# Side-chain replacements in a minibinder against a DUF2089 protein

The target is a DUF2089 domain-containing protein from Planctomycetota. Its site is largely helical and mixes hydrophobic side chains with charged ones.

Target sequence: MALHPLESLSVEDKEFVLRFVLASGSLKDVAQAYGVSYPTLRTRLDQLIARLNEIAAGRTPDPMAELIASMVDRGQLGTKEAMRLLTTHRQSLAQTKEEQRG

Starting minibinder, 92 residues long: SRRRLSADEAARAAELLLDIIEEAGDDGRLALNALFALADVADRSGNASRYVRTVYETGQRIRRRFPEVSPGQVFRAYTFLPAPAWEEVLAE

Predicted complex (target, then binder):
Amino acid sequence: MALHPLESLSVEDKEFVLRFVLASGSLKDVAQAYGVSYPTLRTRLDQLIARLNEIAAGRTPDPMAELIASMVDRGQLGTKEAMRLLTTHRQSLAQTKEEQRG
Amino acid sequence: SRRRLSADEAARAAELLLDIIEEAGDDGRLALNALFALADVADRSGNASRYVRTVYETGQRIRRRFPEVSPGQVFRAYTFLPAPAWEEVLAE
């Protein structure tokens, strides 16, 4: 049986969800509680939503993909560069896994 | 484990999602959510290579049409497709 997406969240993400709900959706109040700017908190909320979408779709979270996505948002990588980096990483992992089996 | 879509199910879903994106008006969030769904359909089809160009080009059109849609969010949708599906697109 698949777990509810919220059950699959880390303790930190569960705490974020709790604070967000208890603040009645006020991102300003949550940002103040975390000591960060509103844009910083908005980014964290977007990342959480992406993670929940991945879990709900039955996908394994990919921290490298998230790191690269953040670099794209900061203008450090173009989209094709980001995909090349990610696909190279994933192919390297698949190659290492194949060599270790055999 | 996610349910795989038949070729007919994937084609119908993809057509609907592309129509939603085209008809999104000023709603960039709707277009972006439909892109995520399109990428998911492409992966669940078991034939992501058939859809990868459509997903890529649709994501780029969304970025041009909706300035508020971040390039990182479009990239996140692209990550739904497996690495081998991207080989031809990235070689160009």
């Amino acid at each position: 049986m698949a777990l509810h997406p919220l059950e699959s969240l880390s303790v930190e993400d569960k705490e974020f969800v709790l604070r967000f709900v208890l603040a009645s959706g006020s991102l300003k109040d949550v940002a103040q509680a975390y000591g960060v700017s509103y844009p910083t908190l908005r980014t964290r909320l977007d990342q959480l939503i992406a993670r929940l979408n991945e879990i709900a779709a039955g996908r394994t979270p990919d921290p490298m993909a998230e790191l690269i996505a953040s670099m794209v948002d900061r203008g450090q990588l173009g989209t094709k560069e980001a995909m090349r980096l990610l696909t190279t990483h994933r192919q390297s992992l698949a190659q290492t896994k194949e060599e270790q089996r055999g | 484990s996610r349910r795989r879509l038949s070729a007919d199910e994937a084609a119908r879903a993809a057509e609907l999602l592309l129509d939603i994106i085209e008809e999104a008006g000023d709603d960039g969030r709707l277009a972006l959510n439909a892109l995520f769904a399109l990428a998911d359909v492409a992966d669940r089809s078991g034939n992501a290579s058939r859809y990868v160009r459509t997903v890529y080009e649709t994501g780029q059109r969304i970025r041009r049409r909706f300035p508020e849609v971040s390039p990182g969010q479009v990239f996140r949708a692209y990550t739904f497709l497996p690495a081998p599906a991207w080989e031809e697109v990235l070689a160009e």

At the outset, binder helices 4 and 5 lie against a surface that includes target I68, M83 and L86, while D40 and D43 of binder helix 2 form salt bridges with target R59. All structures and binding effects here are computed estimates, still to be confirmed by experiment.

Every replacement is made in the binder. Each design is built from, and compared with, the best one so far, called the reference.

## A37P/F80W

Is A37P/F80W predicted to bind the target more tightly or more loosely than the starting design?

Result: More tightly. In binder helix 4, F80 rests against target R59 and forms a backbone hydrogen bond with it. W80 keeps those interactions and extends to target E54 and A57. Position 37, in helix 2, makes no stable contact as alanine or proline. The broader indole ring is a plausible source of the gain, but the replacements come together, so neither can claim it alone. Both carry forward into the new reference.

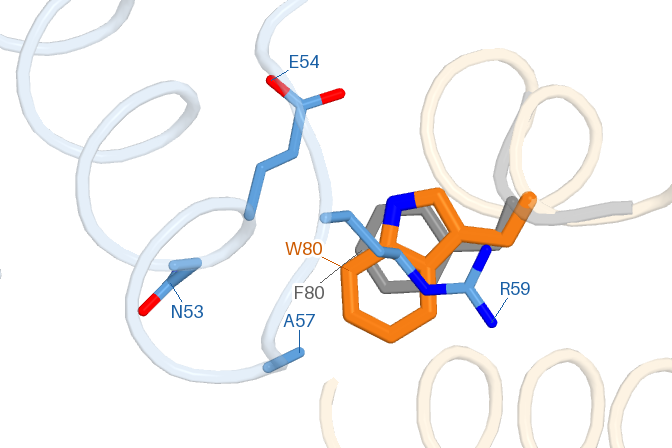
F80W is shown with the old side chain in gray, the new one in orange, and target N53, E54, A57 and R59 in blue. Throughout, dashed lines are the polar contacts of just the one model drawn; the text follows the consensus of the predictions, so the two can differ.

## P71N/V89I

Relative to the reference, is P71N/V89I modelled as a tighter or a looser binder?

Result: Neither; predicted affinity is about the same. P71 in binder helix 4 sits against target V72, whereas asparagine only grazes that area. Position 89, in helix 5, keeps its backbone hydrogen bond to target K80. Elsewhere, binder R63 loses its hydrogen bond to target T79 and binder L90 gains contact with target T87, changes that may offset each other. The reference stays.

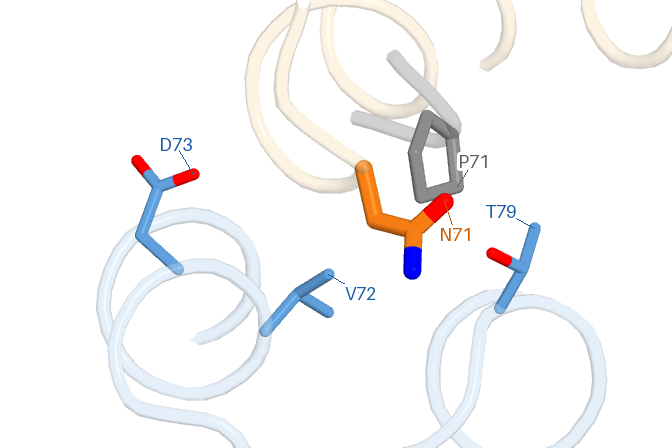
P71N appears beside target V72, D73 and T79.

## Y56W

Does Y56W raise predicted binding?

Result: It doesn't; computed binding is flat. Y56 in binder helix 3 leans on target K80, and tryptophan reaches target T79 as well. The extra contact seems to be worth little, and tyrosine is retained.

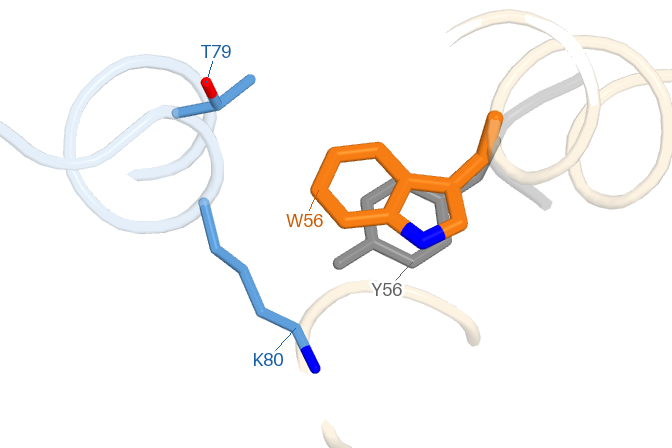
Y56W is drawn with target T79 and K80.

## Q73A

How does Q73A stack up against the reference on predicted binding?

Result: Far ahead of it. Q73 in binder helix 4 only brushes target D73, while alanine nestles against target D46. Binder helix 2 also gains contacts, with R29 meeting target L45 and I49, and L32 meeting D46. In exchange, binder R2 leaves target G58 and binder R76 loses its salt bridge to target D73.

A likely explanation is that removing a long, polar side chain lets the binder settle closer to the target helix bearing D46. Q73A joins A37P/F80W in the reference.

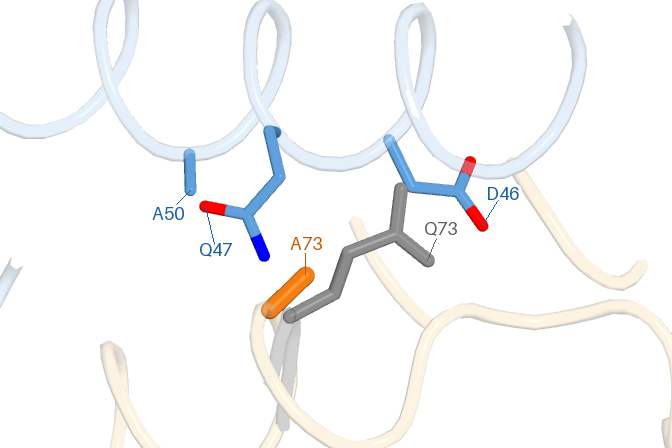
Q73A is shown near target D46, Q47 and A50, with the old binder laid onto the new pose.

## T79S

Would T79S be expected to bind more weakly than the reference, or more strongly?

Result: Probably neither; the predictions are roughly equal. T79 in binder helix 4 touches target A65 and L86. Serine, lacking the methyl group, gives up that packing but keeps the backbone hydrogen bond to target R90. The methyl appears dispensable, though removing it brings no benefit, and T79 stays.

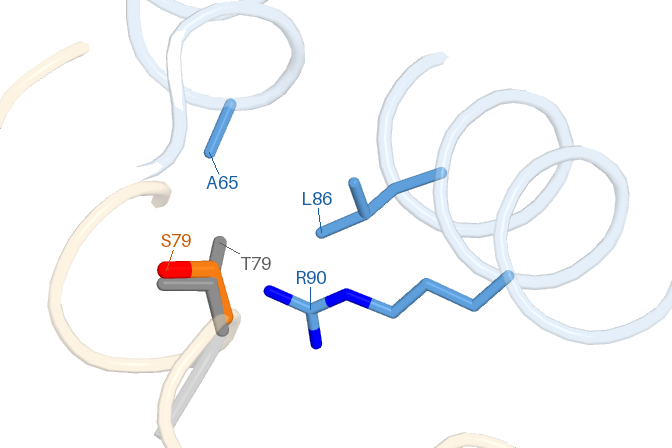
Binder T79S is shown with target A65, L86 and R90.

## Y56W with Q73A in place

Now that the reference includes Q73A, does Y56W bind more tightly or more loosely in the model?

Result: Neither; it is predicted to bind about as well. Tryptophan again adds target T79 to the K80 contact that tyrosine makes, and binder R2 picks up target A57. In neither background does the larger ring earn a place.

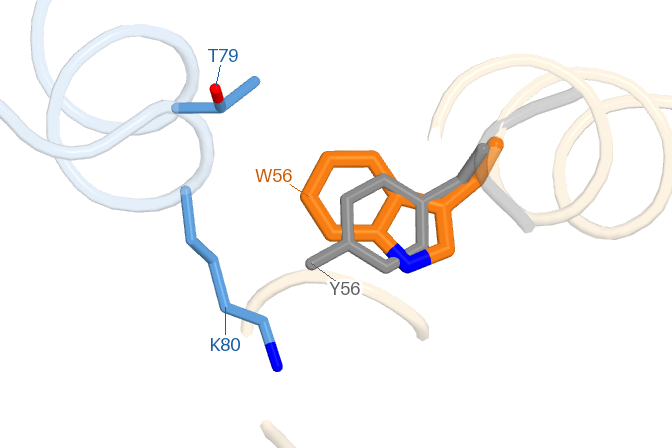
Y56W appears next to target T79 and K80.

## A73F/R76Q

Compared with the reference, is A73F/R76Q a tighter or a looser binder by prediction?

Result: Looser. Phenylalanine reaches beyond target D46 to I49 and A50, but binder R29 and L32 lose their packing against that helix. Q76, also in helix 4, stays against target A50 and A69 but lacks arginine's salt bridges to E54 and E66 and its hydrogen bond to Q47. Bulk at 73 may hold helix 2 away, the lost charge may matter, or both. Neither replacement is kept.

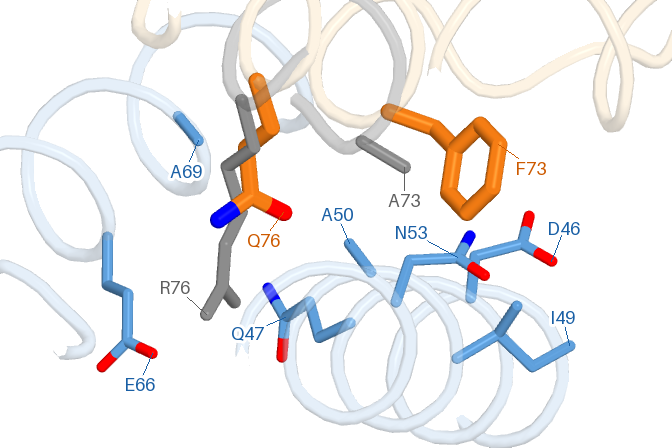
A73F and R76Q are drawn among target D46, Q47, I49, A50, N53, E66 and A69.

## S70L

Is S70L expected to strengthen binding?

Result: No; it lowers predicted binding. S70, in the binder loop before helix 4, fits against target T43 and D46, with a backbone hydrogen bond to D46 and further hydrogen bonds to Q47 and D73. Leucine touches T43 and D73 but forms none of these bonds. Helix 2 also loses contacts, although binder R76 regains its salt bridge to target D73. This polar niche seems to suit a small hydroxyl side chain, and serine stays.

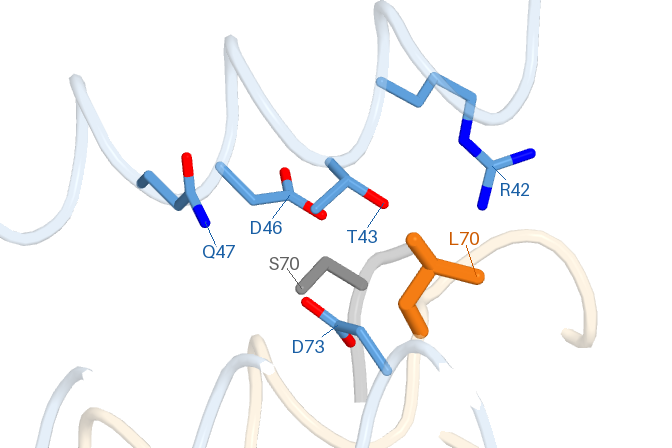
S70L is shown with target R42, T43, D46, Q47 and D73.

## L32Q/E68D

Where does L32Q/E68D stand against the reference on computed binding?

Result: Behind it. L32 in binder helix 2 lies against target D46 and I49, and glutamine trades that packing for a hydrogen bond to D46. Binder loop residue E68 forms a salt bridge with target R42, which the shorter aspartate hardly reaches. Either loss could explain the decline, and the pair is dropped.

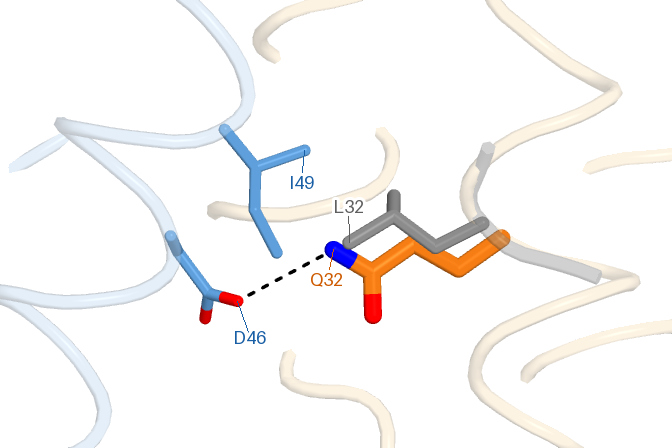
L32Q appears beside target D46 and I49.

## R2L

Would R2L make predicted binding weaker or stronger?

Result: Probably neither; it comes out roughly equal. R2, in the binder's N-terminal loop, lies near the similarly positive target R59. Leucine removes that potential repulsion but finds no lasting contact of its own. The position seems to contribute little, and the reference is unchanged.

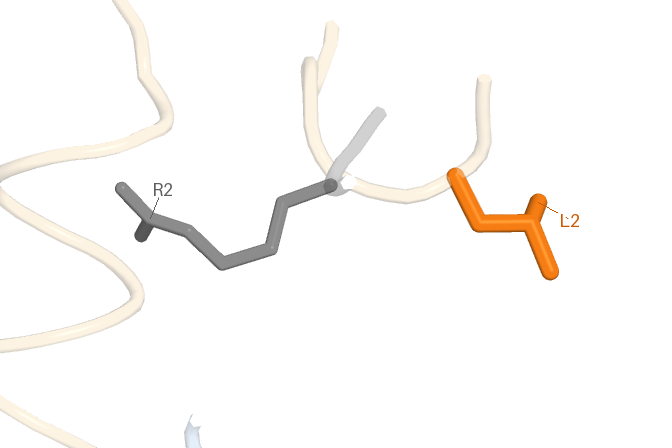
R2L is shown with the old binder laid onto the new pose and no target residue near enough to draw.

## F36L/W80L

Is F36L/W80L predicted to hold the target more tightly or more loosely than the reference does?

Result: Much more loosely. F36 in binder helix 2 covers target A50 and N53, where leucine makes no stable contact. Binder W80 spans target N53, E54, A57 and R59, while L80 touches only R59 and lacks the backbone hydrogen bond. Packing by binder R29 and L32 is lost too. Leucine is hydrophobic but apparently too small to replace one or both rings, so the aromatics remain.

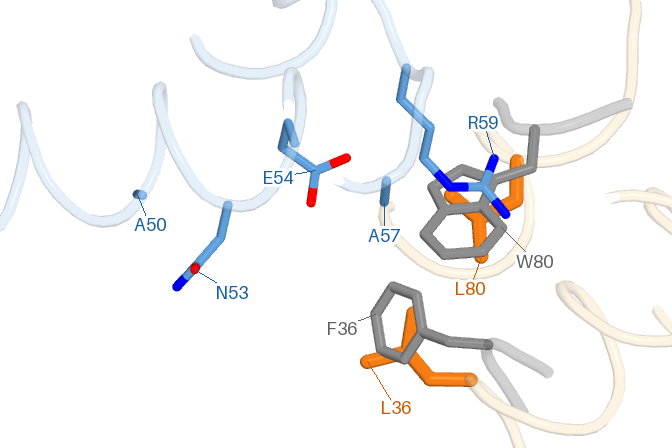
F36L and W80L are drawn with target A50, N53, E54, A57 and R59.

## F75Q/W86R

Relative to the reference, is F75Q/W86R expected to be a tighter or a looser binder?

Result: Far looser, and the model cannot place it on the target with confidence. In the reference, F75 of binder helix 4 sits among target A65, I68, A69, A82, M83 and L86, and W86 of helix 5 rests on target M83 and T87. Polar and charged groups are costly to bury on such a nonpolar surface. That probably explains the loss, though there are no reliable new contacts to inspect and the replacements cannot be separated. Both are discarded.

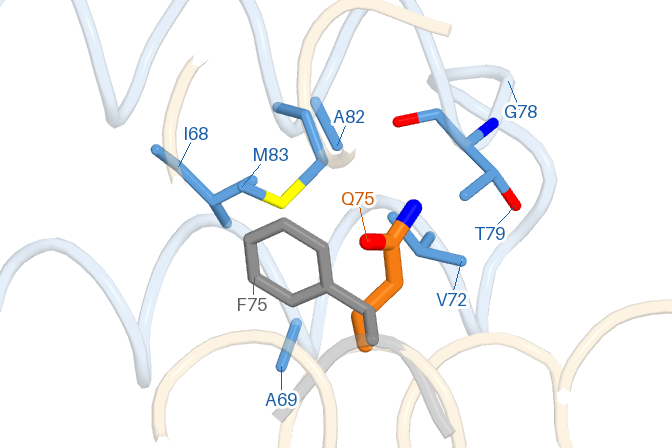
F75Q is laid onto the earlier design's pose, with target I68, A69, V72, G78, T79, A82 and M83.

## W80R

Does W80R improve computed binding?

Result: It doesn't; it lowers it sharply. Arginine forms a salt bridge with target E54 but gives up tryptophan's packing across N53, E54, A57 and R59, along with the backbone hydrogen bond. Binder R29, N33 and R76 also lose interactions. This single replacement shows that position 80 matters in the model, and suggests that an ion pair cannot substitute for a broad ring. W80 stays.

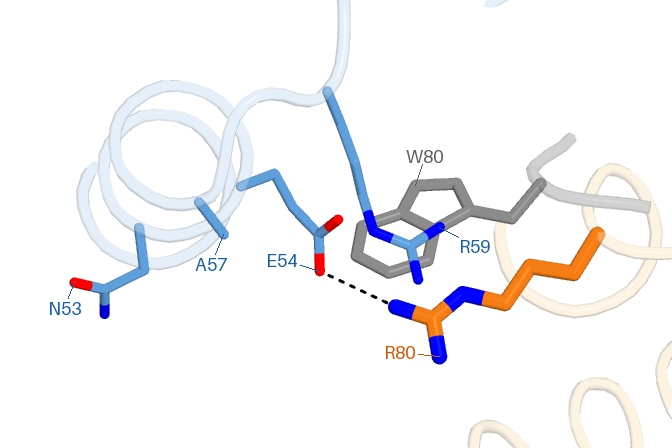
W80R is shown against target N53, E54, A57 and R59.

## P71E/W80R

How does P71E/W80R compare with the reference on predicted binding?

Result: Far behind it. E71 keeps proline's contact with target V72 and adds packing and hydrogen bonds with target T79. R80 again pairs with target E54 and now touches R59, bringing positive charges together. Tryptophan's wide coverage is gone, as is packing by binder R29 and L32. Whatever E71 offers, it does not appear to make up for W80R, and neither is adopted.

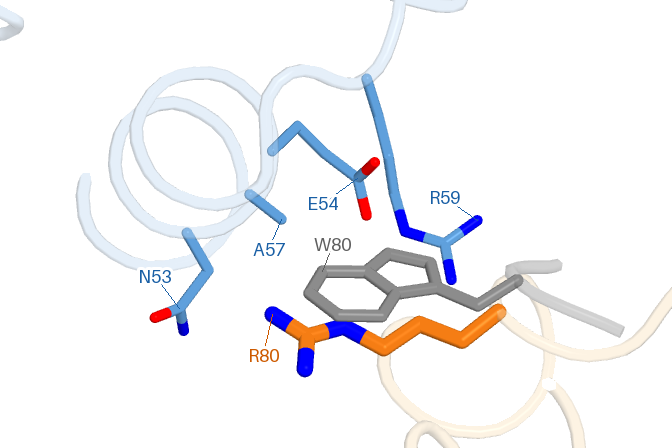
W80R in this design is drawn with target N53, E54, A57 and R59.

## L81M

Would L81M be modelled as binding more weakly than the reference, or more strongly?

Result: Much more weakly, most likely. This binder loop residue, just after helix 4, only skims target R90 as either leucine or methionine, so its own contacts do not explain the drop. Elsewhere, binder L32 loses packing with target D46, binder N33 its hydrogen bond to N53, and binder E68 its salt bridge to R42, while binder R76 and E87 gain polar contacts. An indirect shift in the binder's shape or seating is possible. L81 is retained.

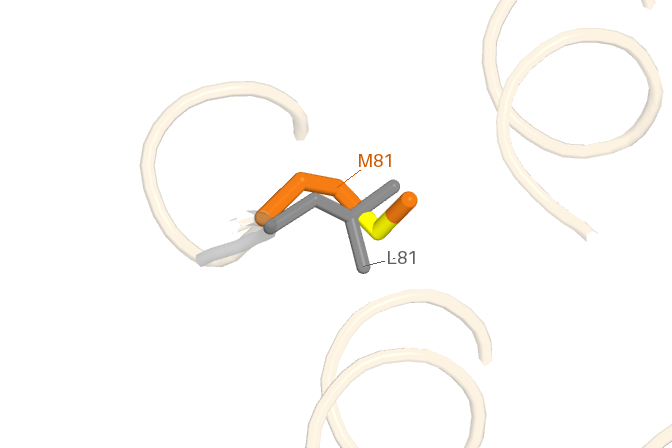
L81M is shown with no target residue close enough to draw.

## Y78I

Next to the reference, is Y78I predicted to be a tighter or a looser binder?

Result: Looser. Y78 in binder helix 4 lies across target T79 and M83, whereas isoleucine reaches only M83. Binder Y56 gains contact with M83, but binder A83 parts from target T87. The shorter, branched side chain probably fills this space less well, and tyrosine stays.

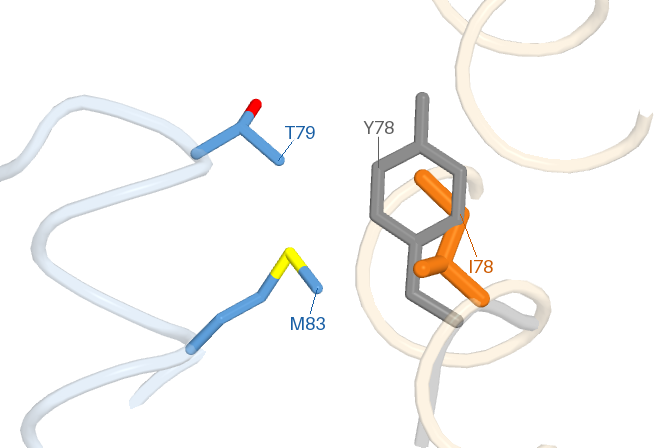
Y78I appears beside target T79 and M83.

## V89I

Does V89I on its own raise predicted binding?

Result: It doesn't; the estimate is essentially flat. Valine and isoleucine make the same backbone hydrogen bond from binder helix 5 to target K80, an interaction that should depend little on the side chain. Binder Y56 loses contact with K80 at no evident cost. The reference stands.

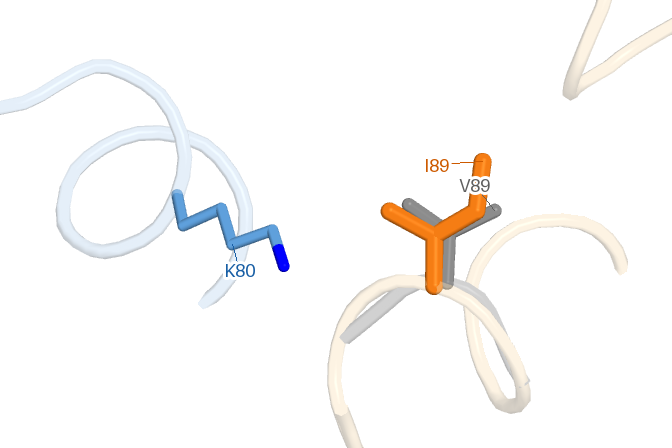
V89I is drawn with target K80.

## What this target wants from a binder

The best design overall is A37P/Q73A/F80W. It is predicted to bind far better than the starting design, and its interface is modelled with confidence.

Final sequence: SRRRLSADEAARAAELLLDIIEEAGDDGRLALNALFPLADVADRSGNASRYVRTVYETGQRIRRRFPEVSPGAVFRAYTWLPAPAWEEVLAE

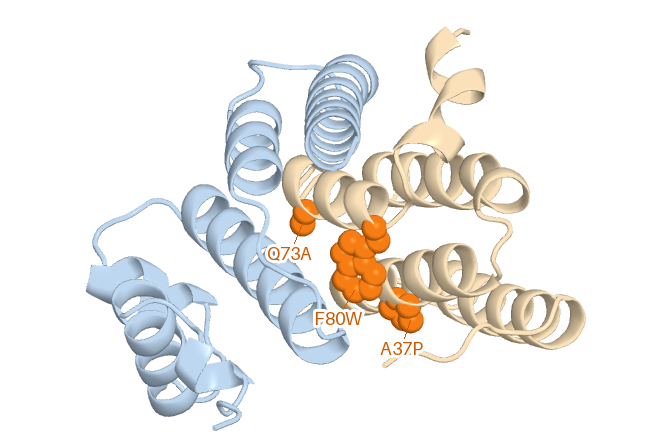
The whole final complex shows the target in pale blue, the binder in pale orange, and the side chains changed by A37P/Q73A/F80W as orange spheres.

The predictions favor an interface centered on binder helix 4, with aromatic side chains covering the target: W80 over target N53, E54, A57 and R59, and Y78 over target T79 and M83. They also favor keeping binder F75 and W86 on the hydrophobic surface around target M83, and binder F36 against target A50 and N53, although these were changed only in pairs.

Near target D46, small side chains fare best: alanine at binder position 73 and a hydrogen-bonding serine at 70, which appear to let helix 2 pack alongside. Paired replacements also suggest keeping binder L32 nonpolar, E68 long enough to reach target R42, and R76 positive for target E54 and E66.

The predictions argue against bulk at binder positions 70 and 73, arginine at 80, isoleucine at 78, methionine at 81, and polar residues at 75 and 86 together. The replacements tried at binder positions 2, 56, 79 and 89 leave predicted binding about where it was.